The target was an Activator of Hsp90 ATPase homologue 1/2-like C-terminal domain-containing protein from Stappiaceae, with this sequence: MSAVQIDLAKECQAPAEHLWDILVSPRLWWGEGVVLDPVSGGRFFEPWKDAAGEHHTHGRVLEIQAPNFLLLKWWDEGWSFETEVSFQISALKAGSHIRLVHSGWQAAPEAEQRDLIAAHRQGWSYHLENLVTFAGKN

The starting binder was a nanobody of 118 residues: EVQLVESGGRLVRTGGSLRLSCAASGSTSSIIEIGWFRQAPGKEREVVALIFVVQDLTWHADFVKGRFTISRDNAKNTVYLQMNSLKPEDTAVYYCAAATRGGYGDYWGQGTQVTVSS

Modelled complex:
Amino acid sequence: MSAVQIDLAKECQAPAEHLWDILVSPRLWWGEGVVLDPVSGGRFFEPWKDAAGEHHTHGRVLEIQAPNFLLLKWWDEGWSFETEVSFQISALKAGSHIRLVHSGWQAAPEAEQRDLIAAHRQGWSYHLENLVTFAGKN
Amino acid sequence: EVQLVESGGRLVRTGGSLRLSCAASGSTSSIIEIGWFRQAPGKEREVVALIFVVQDLTWHADFVKGRFTISRDNAKNTVYLQMNSLKPEDTAVYYCAAATRGGYGDYWGQGTQVTVSS
Repeated sequence: MSAVQIDLAKECQAPAEHLWDILVSPRLWWGEGVVLDPVSGGRFFEPWKDAAGEHHTHGRVLEIQAPNFLLLKWWDEGWSFETEVSFQISALKAGSHIRLVHSGWQAAPEAEQRDLIAAHRQGWSYHLENLVTFAGKN
Repeated sequence: EVQLVESGGRLVRTGGSLRLSCAASGSTSSIIEIGWFRQAPGKEREVVALIFVVQDLTWHADFVKGRFTISRDNAKNTVYLQMNSLKPEDTAVYYCAAATRGGYGDYWGQGTQVTVSS
């Protein structure tokens, strides 16, 4: 029944290659301090803040096949576990389609899994909408 | 602030084995991820194997699974890559690299050459 994963999809008005170019340039659609080096072994880095202070999210590019596929190892500083995020882009007759899968949550402490998944699903839904909107207009 | 020095690269025959070492020094307690990358002539650098330090987990690229094994000796601040069943396609400069908490950028070693002869 329920795989412990986030699985989101959106359509974009832009062609797949353009959506890809925006995807791998997170400063454009996610935030100025968010960085991705889109090569095998490249880094993802997101500094962020909340009421408790400053935090850092890290990623490592495990596999990349431009303009269609990106797989990242994904973890926040302080986590006792790590996860994986994949993006898959395909062309449509008009525009493109992107699917995001964030998996590996079963390695998180059981008491935290539900809240972590819910928060990340909400955050990814927000970011993915910004991505496809930005790519469609620019 | 972190220094990495690789050693152990040399010429070996197809089917042979080799162990690479990466000695870490400096602010080693800040390392959250350390591993091996390689770059063959005319090709882009690629990730080979990683250790996620806090998580105590390892990862290996599909093209080396079953042949290469990454490991760490915490007492020596040294990371190893055991390379078995070597192929000519494994010929490359092998680099050790580390990420630290709180920052983007990686620290890199100077590399060690592995050459696998037919």

The site lay across several target strands and their neighbouring loops. With each chain numbered sequentially, rather than by an antibody scheme, the target offered positive charges at Arg43 and Arg60, negative charges at Glu77 and Glu82, and nonpolar surface at Val35, Phe45, Leu62 and Trp75. The nanobody met it with all three CDR loops and part of its framework.

All the structures were modelled, and every effect on binding was predicted from those models rather than measured. Each mutant was built on the best design so far, which I'll call the parent, and compared with it.

The first mutant changed Gly102 to Ser in CDR3, and it ranked worse. The glycine backbone had hydrogen-bonded to target Glu77, whereas serine kept no steady contact. Binder Arg101 gained a salt bridge to that glutamate, but packing against target Trp75 and Arg43 was lost elsewhere. Glycine allows backbone shapes that other residues find costly, so serine may have reshaped the loop.

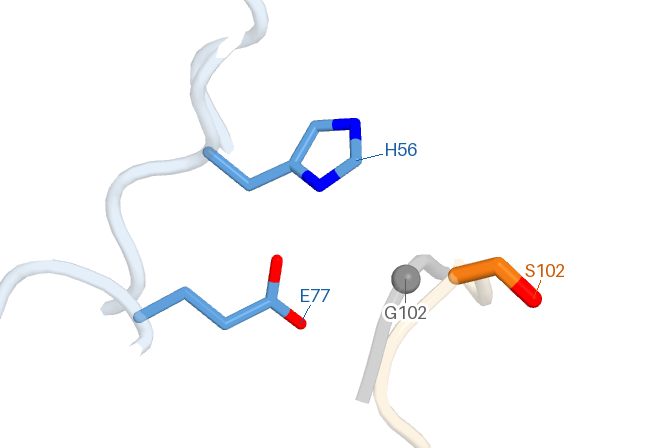
Gly102 to Ser is shown near target His56 and Glu77, with the old side chain in gray, the new one in orange and target residues in blue. In every panel, a dashed line is a polar contact in that particular model; a bond that most other predictions lack is treated as absent in the text.

Next door, changing Gly103 to Arg gave a design that ranked better. Both residues made the same backbone hydrogen bond to target Arg43, and the long new side chain added no steady contact, so the contacts did not explain the gain. This mutant became the parent.

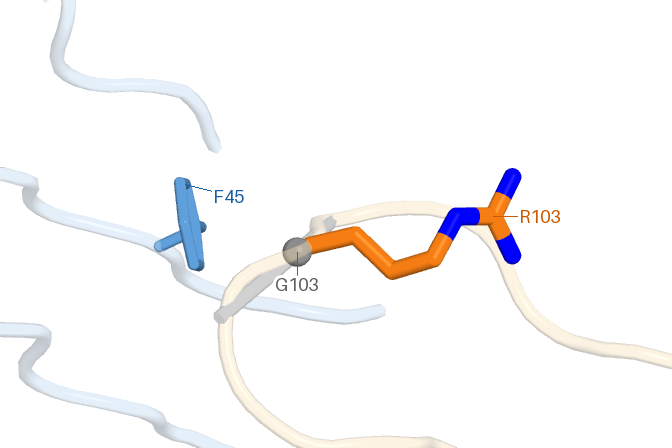
Gly103 to Arg is shown with target Phe45.

Gln55 to Phe, combined with Asp106 to Tyr, ranked far worse. In CDR2, Gln55 had hydrogen-bonded to the backbone of target Trp79 and Phe81, while Asp106 in CDR3 had formed salt bridges with target Arg43 and Arg60. The mutant could not be placed reliably on the target. Trading those polar groups for bulky rings was a plausible cause, though the blame could not be divided between the changes.

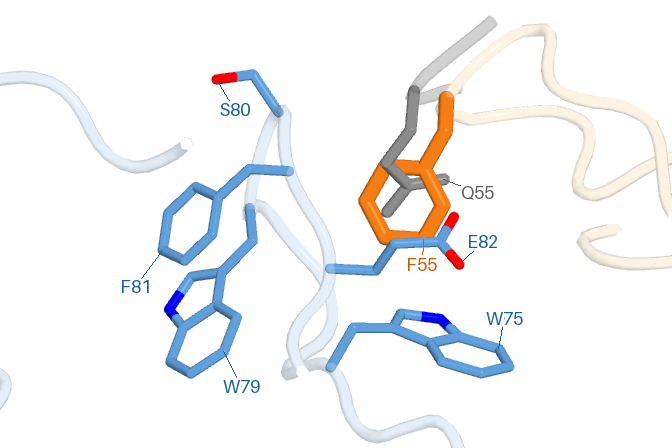
Gln55 to Phe is shown among target Trp75, Trp79, Ser80, Phe81 and Glu82.

Another pair, Leu50 to Asp and Arg101 to Asn, also ranked far worse. Binder Leu50 had only grazed target Arg60 and Leu62, and binder Arg101 had rested against target Glu77. Afterwards, no convincing arrangement of the complex emerged. An aspartate near Arg60 might sound attractive, but a partly buried charge is expensive unless it is well paired. That cost, or the loss of the arginine beside Glu77, could have been responsible.

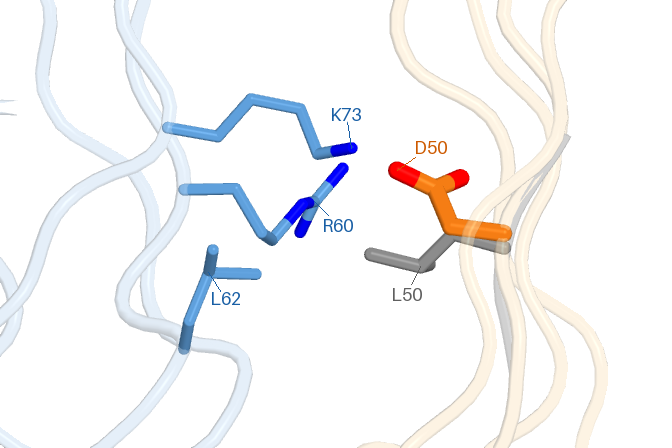
Leu50 to Asp is shown with target Arg60, Leu62 and Lys73.

With Leu57 changed to Ser in CDR2, the design ranked better. Leucine had pressed a nonpolar side chain against target Glu82, and serine offered a hydrogen bond instead. A small hydroxyl was probably the more suitable neighbour for that carboxylate. Nearby, binder Leu50 settled against target Arg60 and binder Gln55 against Glu82. Ser57 was carried forward alongside Arg103.

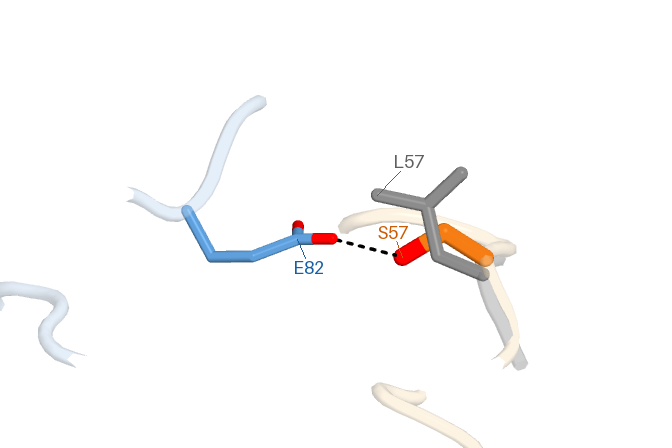
Leu57 to Ser is shown beside target Glu82.

Then came Trp59 to His, which ranked worse than this new parent. Histidine still lay against target Leu62, as tryptophan had. The binder gained some packing on target Trp75 and Arg60, but its Gln55 lost a hydrogen bond to the backbone of target Trp79 and contact with Ser80. The smaller, more polar ring may have covered the leucine less well.

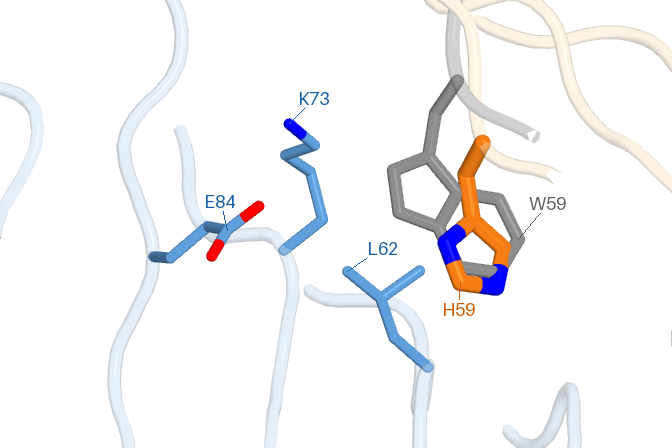
Trp59 to His is shown with target Leu62, Lys73 and Glu84.

At the same position, Trp59 to Ile ranked far worse. Isoleucine also kept the contact with target Leu62, so the contacts alone did not account for the drop. Taken together, the two mutants suggested that a broad, flat ring mattered more here than nonpolar character alone. The parent kept its tryptophan.

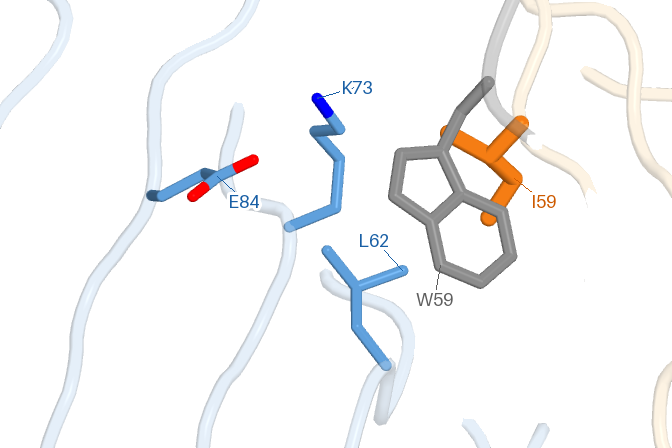
Trp59 to Ile is shown with target Leu62, Lys73 and Glu84.

Over in CDR1, Glu33 was changed to Trp, and the mutant ranked far worse. Glutamate had formed a salt bridge with target Arg60 while lying against target Trp75. With tryptophan, the complex had no dependable structure. The change removed the charge and added a great deal of bulk, probably more than this spot could accommodate.

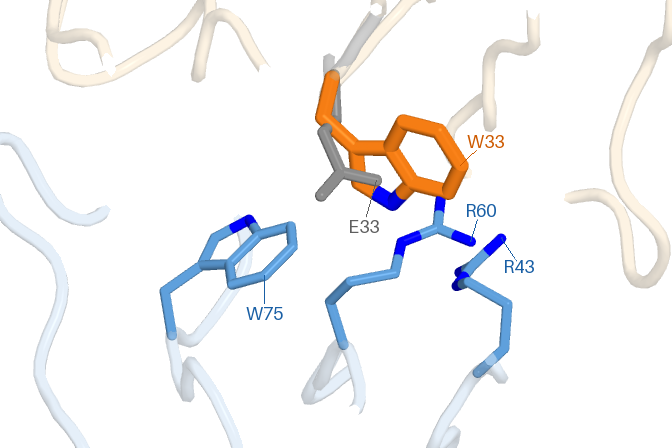
Glu33 to Trp is laid onto the parent's pose, with target Arg43, Arg60 and Trp75.

Changing Gln55 to Ser left the ranking about the same. Glutamine had hydrogen-bonded to the backbone of target Trp79 and stretched along Ser80, Phe81 and Glu82. Serine gave that up for a hydrogen bond to Glu82. One polar arrangement apparently stood in for the other, a reminder that touching more residues need not mean ranking higher. Gln55 stayed in the parent.

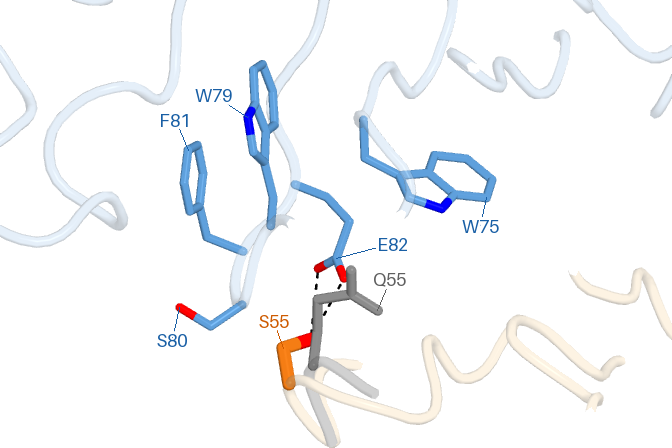
Gln55 to Ser is shown among target Trp75, Trp79, Ser80, Phe81 and Glu82.

The mutant carrying Glu33 to Ser ranked far worse. Where glutamate had engaged target Arg60 and Trp75, serine yielded no trustworthy placement of the binder. Excess bulk could hardly be the problem this time. More likely, serine was too short to reach the arginine or to cover the tryptophan ring.

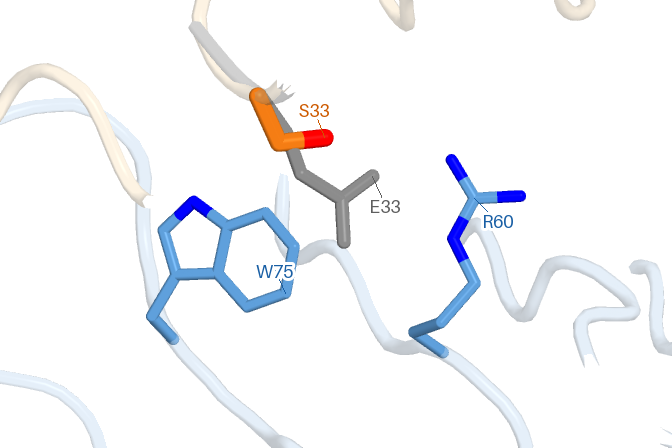
Glu33 to Ser is laid onto the parent's pose, with target Arg60 and Trp75.

Ile32 to Thr and Thr100 to Asn came together, and the result ranked worse. Binder Ile32 had leaned on target His58, which binder Thr100 had only brushed, and neither replacement held a steady contact. The hydrogen bonds from binder Gln55 to target Trp79 and from binder Gly102 to target Glu77 also disappeared. Losing the nonpolar cover on His58 may have contributed, but neither change was tested alone.

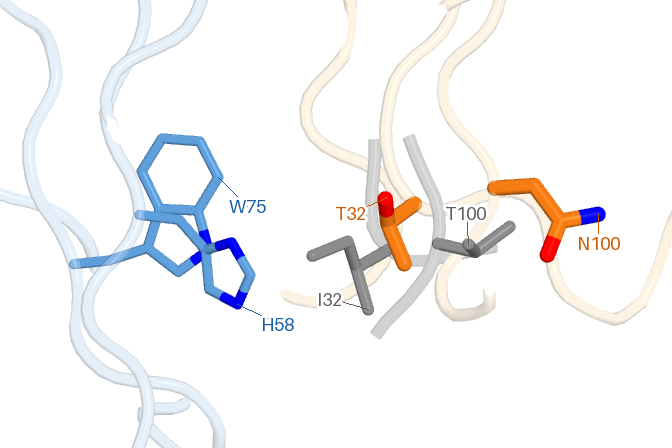
Ile32 to Thr and Thr100 to Asn are shown with target His58 and Trp75.

The next mutant combined Glu33 to Asn with Arg103 to Asp, and it ranked better. Asparagine replaced the salt bridge to target Arg60 with a hydrogen bond and still rested on target Trp75. Aspartate kept the backbone hydrogen bond to target Arg43. That arginine also gained packing from binder Ala99 and a backbone hydrogen bond from binder Gly105, while framework Val47 drew against target Ser40.

So position 33 could do without a charge in this setting, perhaps because asparagine retained enough reach and polarity without extra bulk. Aspartate may also have made CDR3 a better electrostatic match for the target's arginines. The credit belonged to the pair, and both changes passed into the parent, joining Ser57.

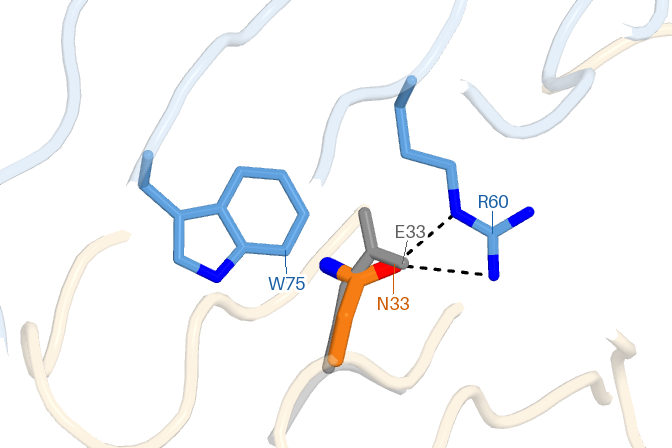
Glu33 to Asn is shown with target Arg60 and Trp75.

When Tyr104 was changed to Glu, the design ranked far worse. This CDR3 tyrosine had laid its ring against target Val35 and Phe45 while its backbone hydrogen-bonded to target Arg43. The glutamate version could not be positioned with any confidence. A carboxylate was presumably a poor partner for that nonpolar patch, even with an arginine nearby.

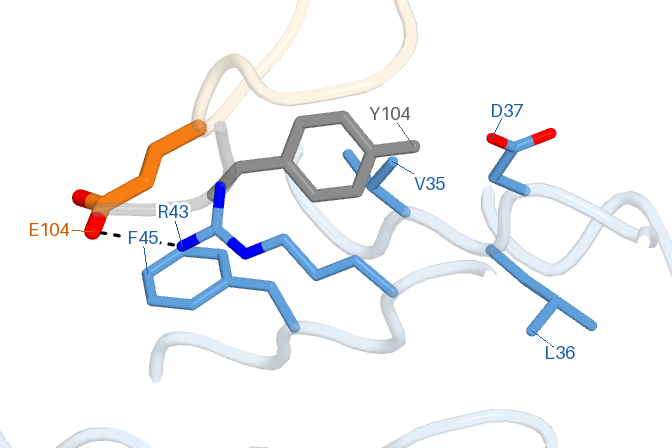
Tyr104 to Glu is shown with target Val35, Leu36, Asp37, Arg43 and Phe45.

Pairing Gln55 to Gly with Ala99 to Ile produced a mutant that ranked worse. Glycine lost the glutamine's hold on the target loop from Trp79 to Glu82. Isoleucine reached target His58, Arg60 and Trp75 in addition to the Arg43 that alanine had touched. Meanwhile, binder Asn33 lost its hydrogen bond to Arg60, and framework Arg45 took over from Val47 at target Ser40. Crowding around Arg60 or a looser CDR2 could each have outweighed the added packing.

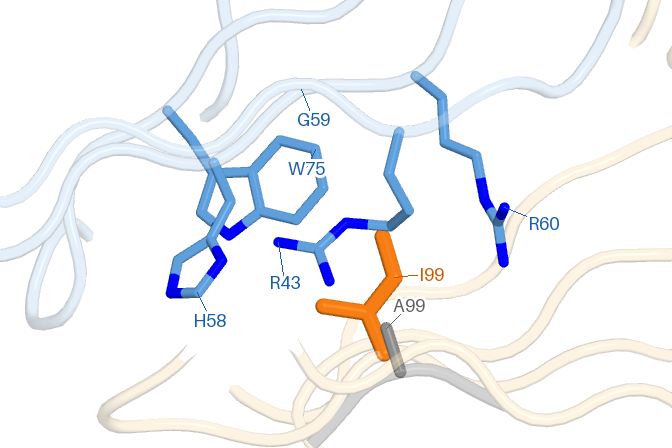
Ala99 to Ile is shown with target Arg43, His58, Gly59, Arg60 and Trp75.

Gly102 to Ser was then tried in the current parent, where it ranked worse. The backbone hydrogen bond to target Glu77 vanished again, and serine merely skimmed target Phe45 and His56. Seeing the same loss in two backgrounds strengthened the inference that this part of CDR3 relied on glycine's backbone freedom.

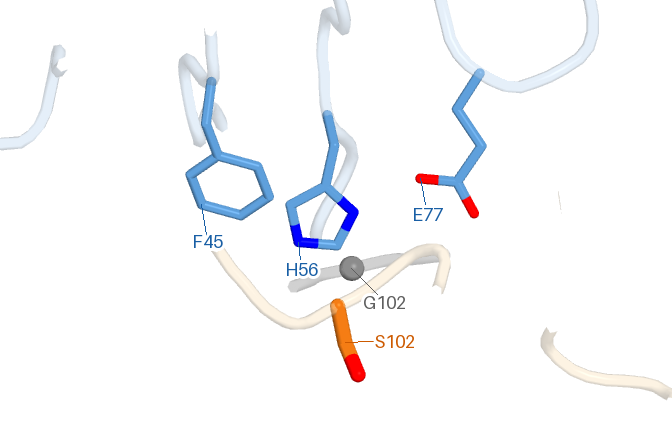
Gly102 to Ser is shown with target Phe45, His56 and Glu77.

Ser57 to Arg, together with Arg101 to Thr, ranked far worse. The parent's serine had hydrogen-bonded to target Glu82, and its arginine had lain against target Glu77. The mutant gave no reliable complex to inspect. An arginine at 57 could in principle have paired with Glu82, but it may have been too large, and the change at 101 could equally have done the damage.

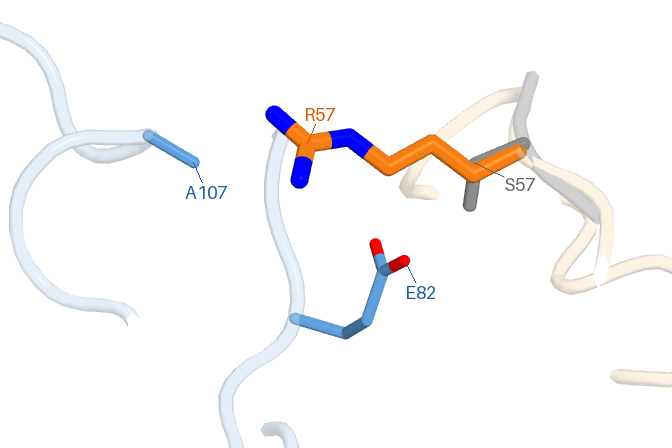
Ser57 to Arg is laid onto the parent's pose, with target Glu82 and Ala107.

The single change of Ser57 to Ile ranked far worse too. The hydrogen bond to target Glu82 was gone, and the binder was modelled in a different pose, with isoleucine against target Asp21. Leucine had also ranked below serine, which suggested that nonpolar bulk was unwelcome beside Glu82. Since leucine had allowed the original pose, isoleucine's branching close to the backbone may have been an added burden.

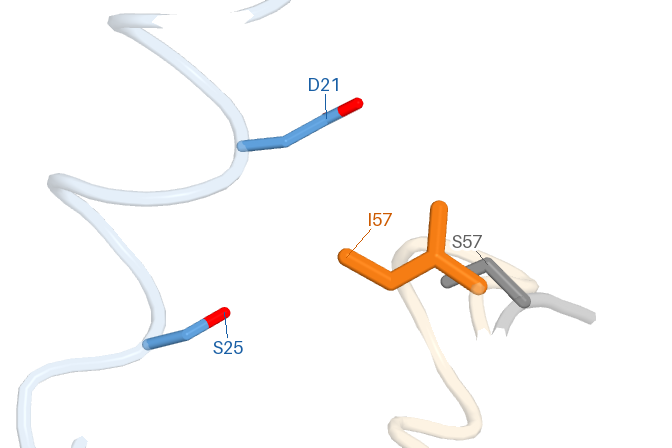
Ser57 to Ile is shown with the parent binder laid onto the new pose, near target Asp21 and Ser25.

A mutant with Ile32 to Glu and Val54 to Arg ranked worse. Glutamate exchanged the isoleucine's packing on target His58 for a hydrogen bond to target Trp75, but came close to the like charge of target Glu77. Valine had scarcely reached target Trp79, whereas arginine lay against target Gly78 and hydrogen-bonded to its backbone. Repulsion and lost packing may have outweighed the new bonds, although the two changes were not separated.

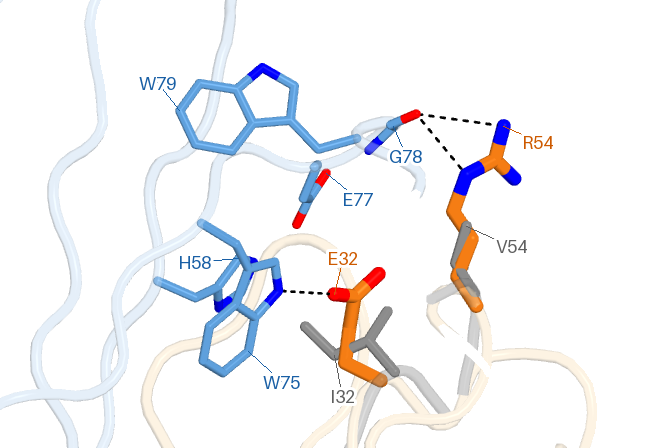
Ile32 to Glu and Val54 to Arg are shown with target His58, Trp75, Glu77, Gly78 and Trp79.

The best design overall therefore differed from the start by Glu33 to Asn, Leu57 to Ser and Gly103 to Asp, the last by way of arginine. It ranked far better than the starting nanobody, and its interface was predicted with confidence.

Its sequence was: EVQLVESGGRLVRTGGSLRLSCAASGSTSSIINIGWFRQAPGKEREVVALIFVVQDSTWHADFVKGRFTISRDNAKNTVYLQMNSLKPEDTAVYYCAAATRGDYGDYWGQGTQVTVSS

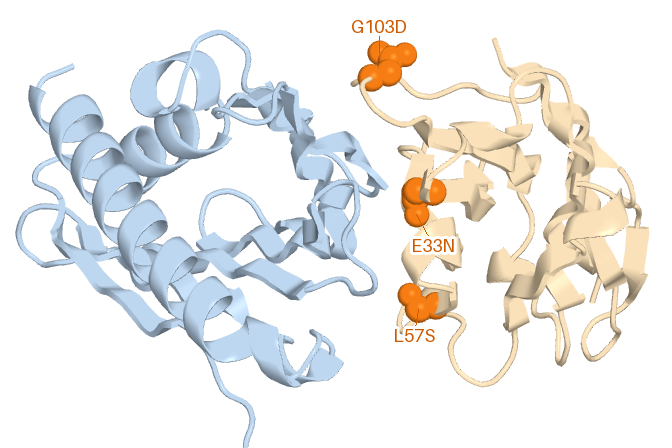
The whole final complex is shown with the target in pale blue, the binder in pale orange and the side chains that differ from the start as orange spheres.

So what did this target want from a binder? The predictions favored aromatic rings over its nonpolar patches, with binder Trp59 on target Leu62 and binder Tyr104 on target Val35 and Phe45. At binder position 33, they favored a medium-sized polar side chain able to bond with target Arg60 while resting on Trp75. At 57, they favored a small hydrogen-bond donor for target Glu82, and at 55 either glutamine or serine served.

CDR3 worked largely through its backbone, with Gly102 bonding to target Glu77 and residues 103 to 105 to target Arg43. Position 103 accepted either charge. The best design also kept binder Asp106 paired with target Arg43 and Arg60, binder Ile32 on target His58, binder Arg101 beside target Glu77 and a small Ala99, though these were only ever changed alongside another residue.

The changes to avoid, by these predictions, were shrinking the ring at 59, putting an acid at 104, making 33 very large or very small, placing nonpolar bulk at 57, and giving up the glycine at 102.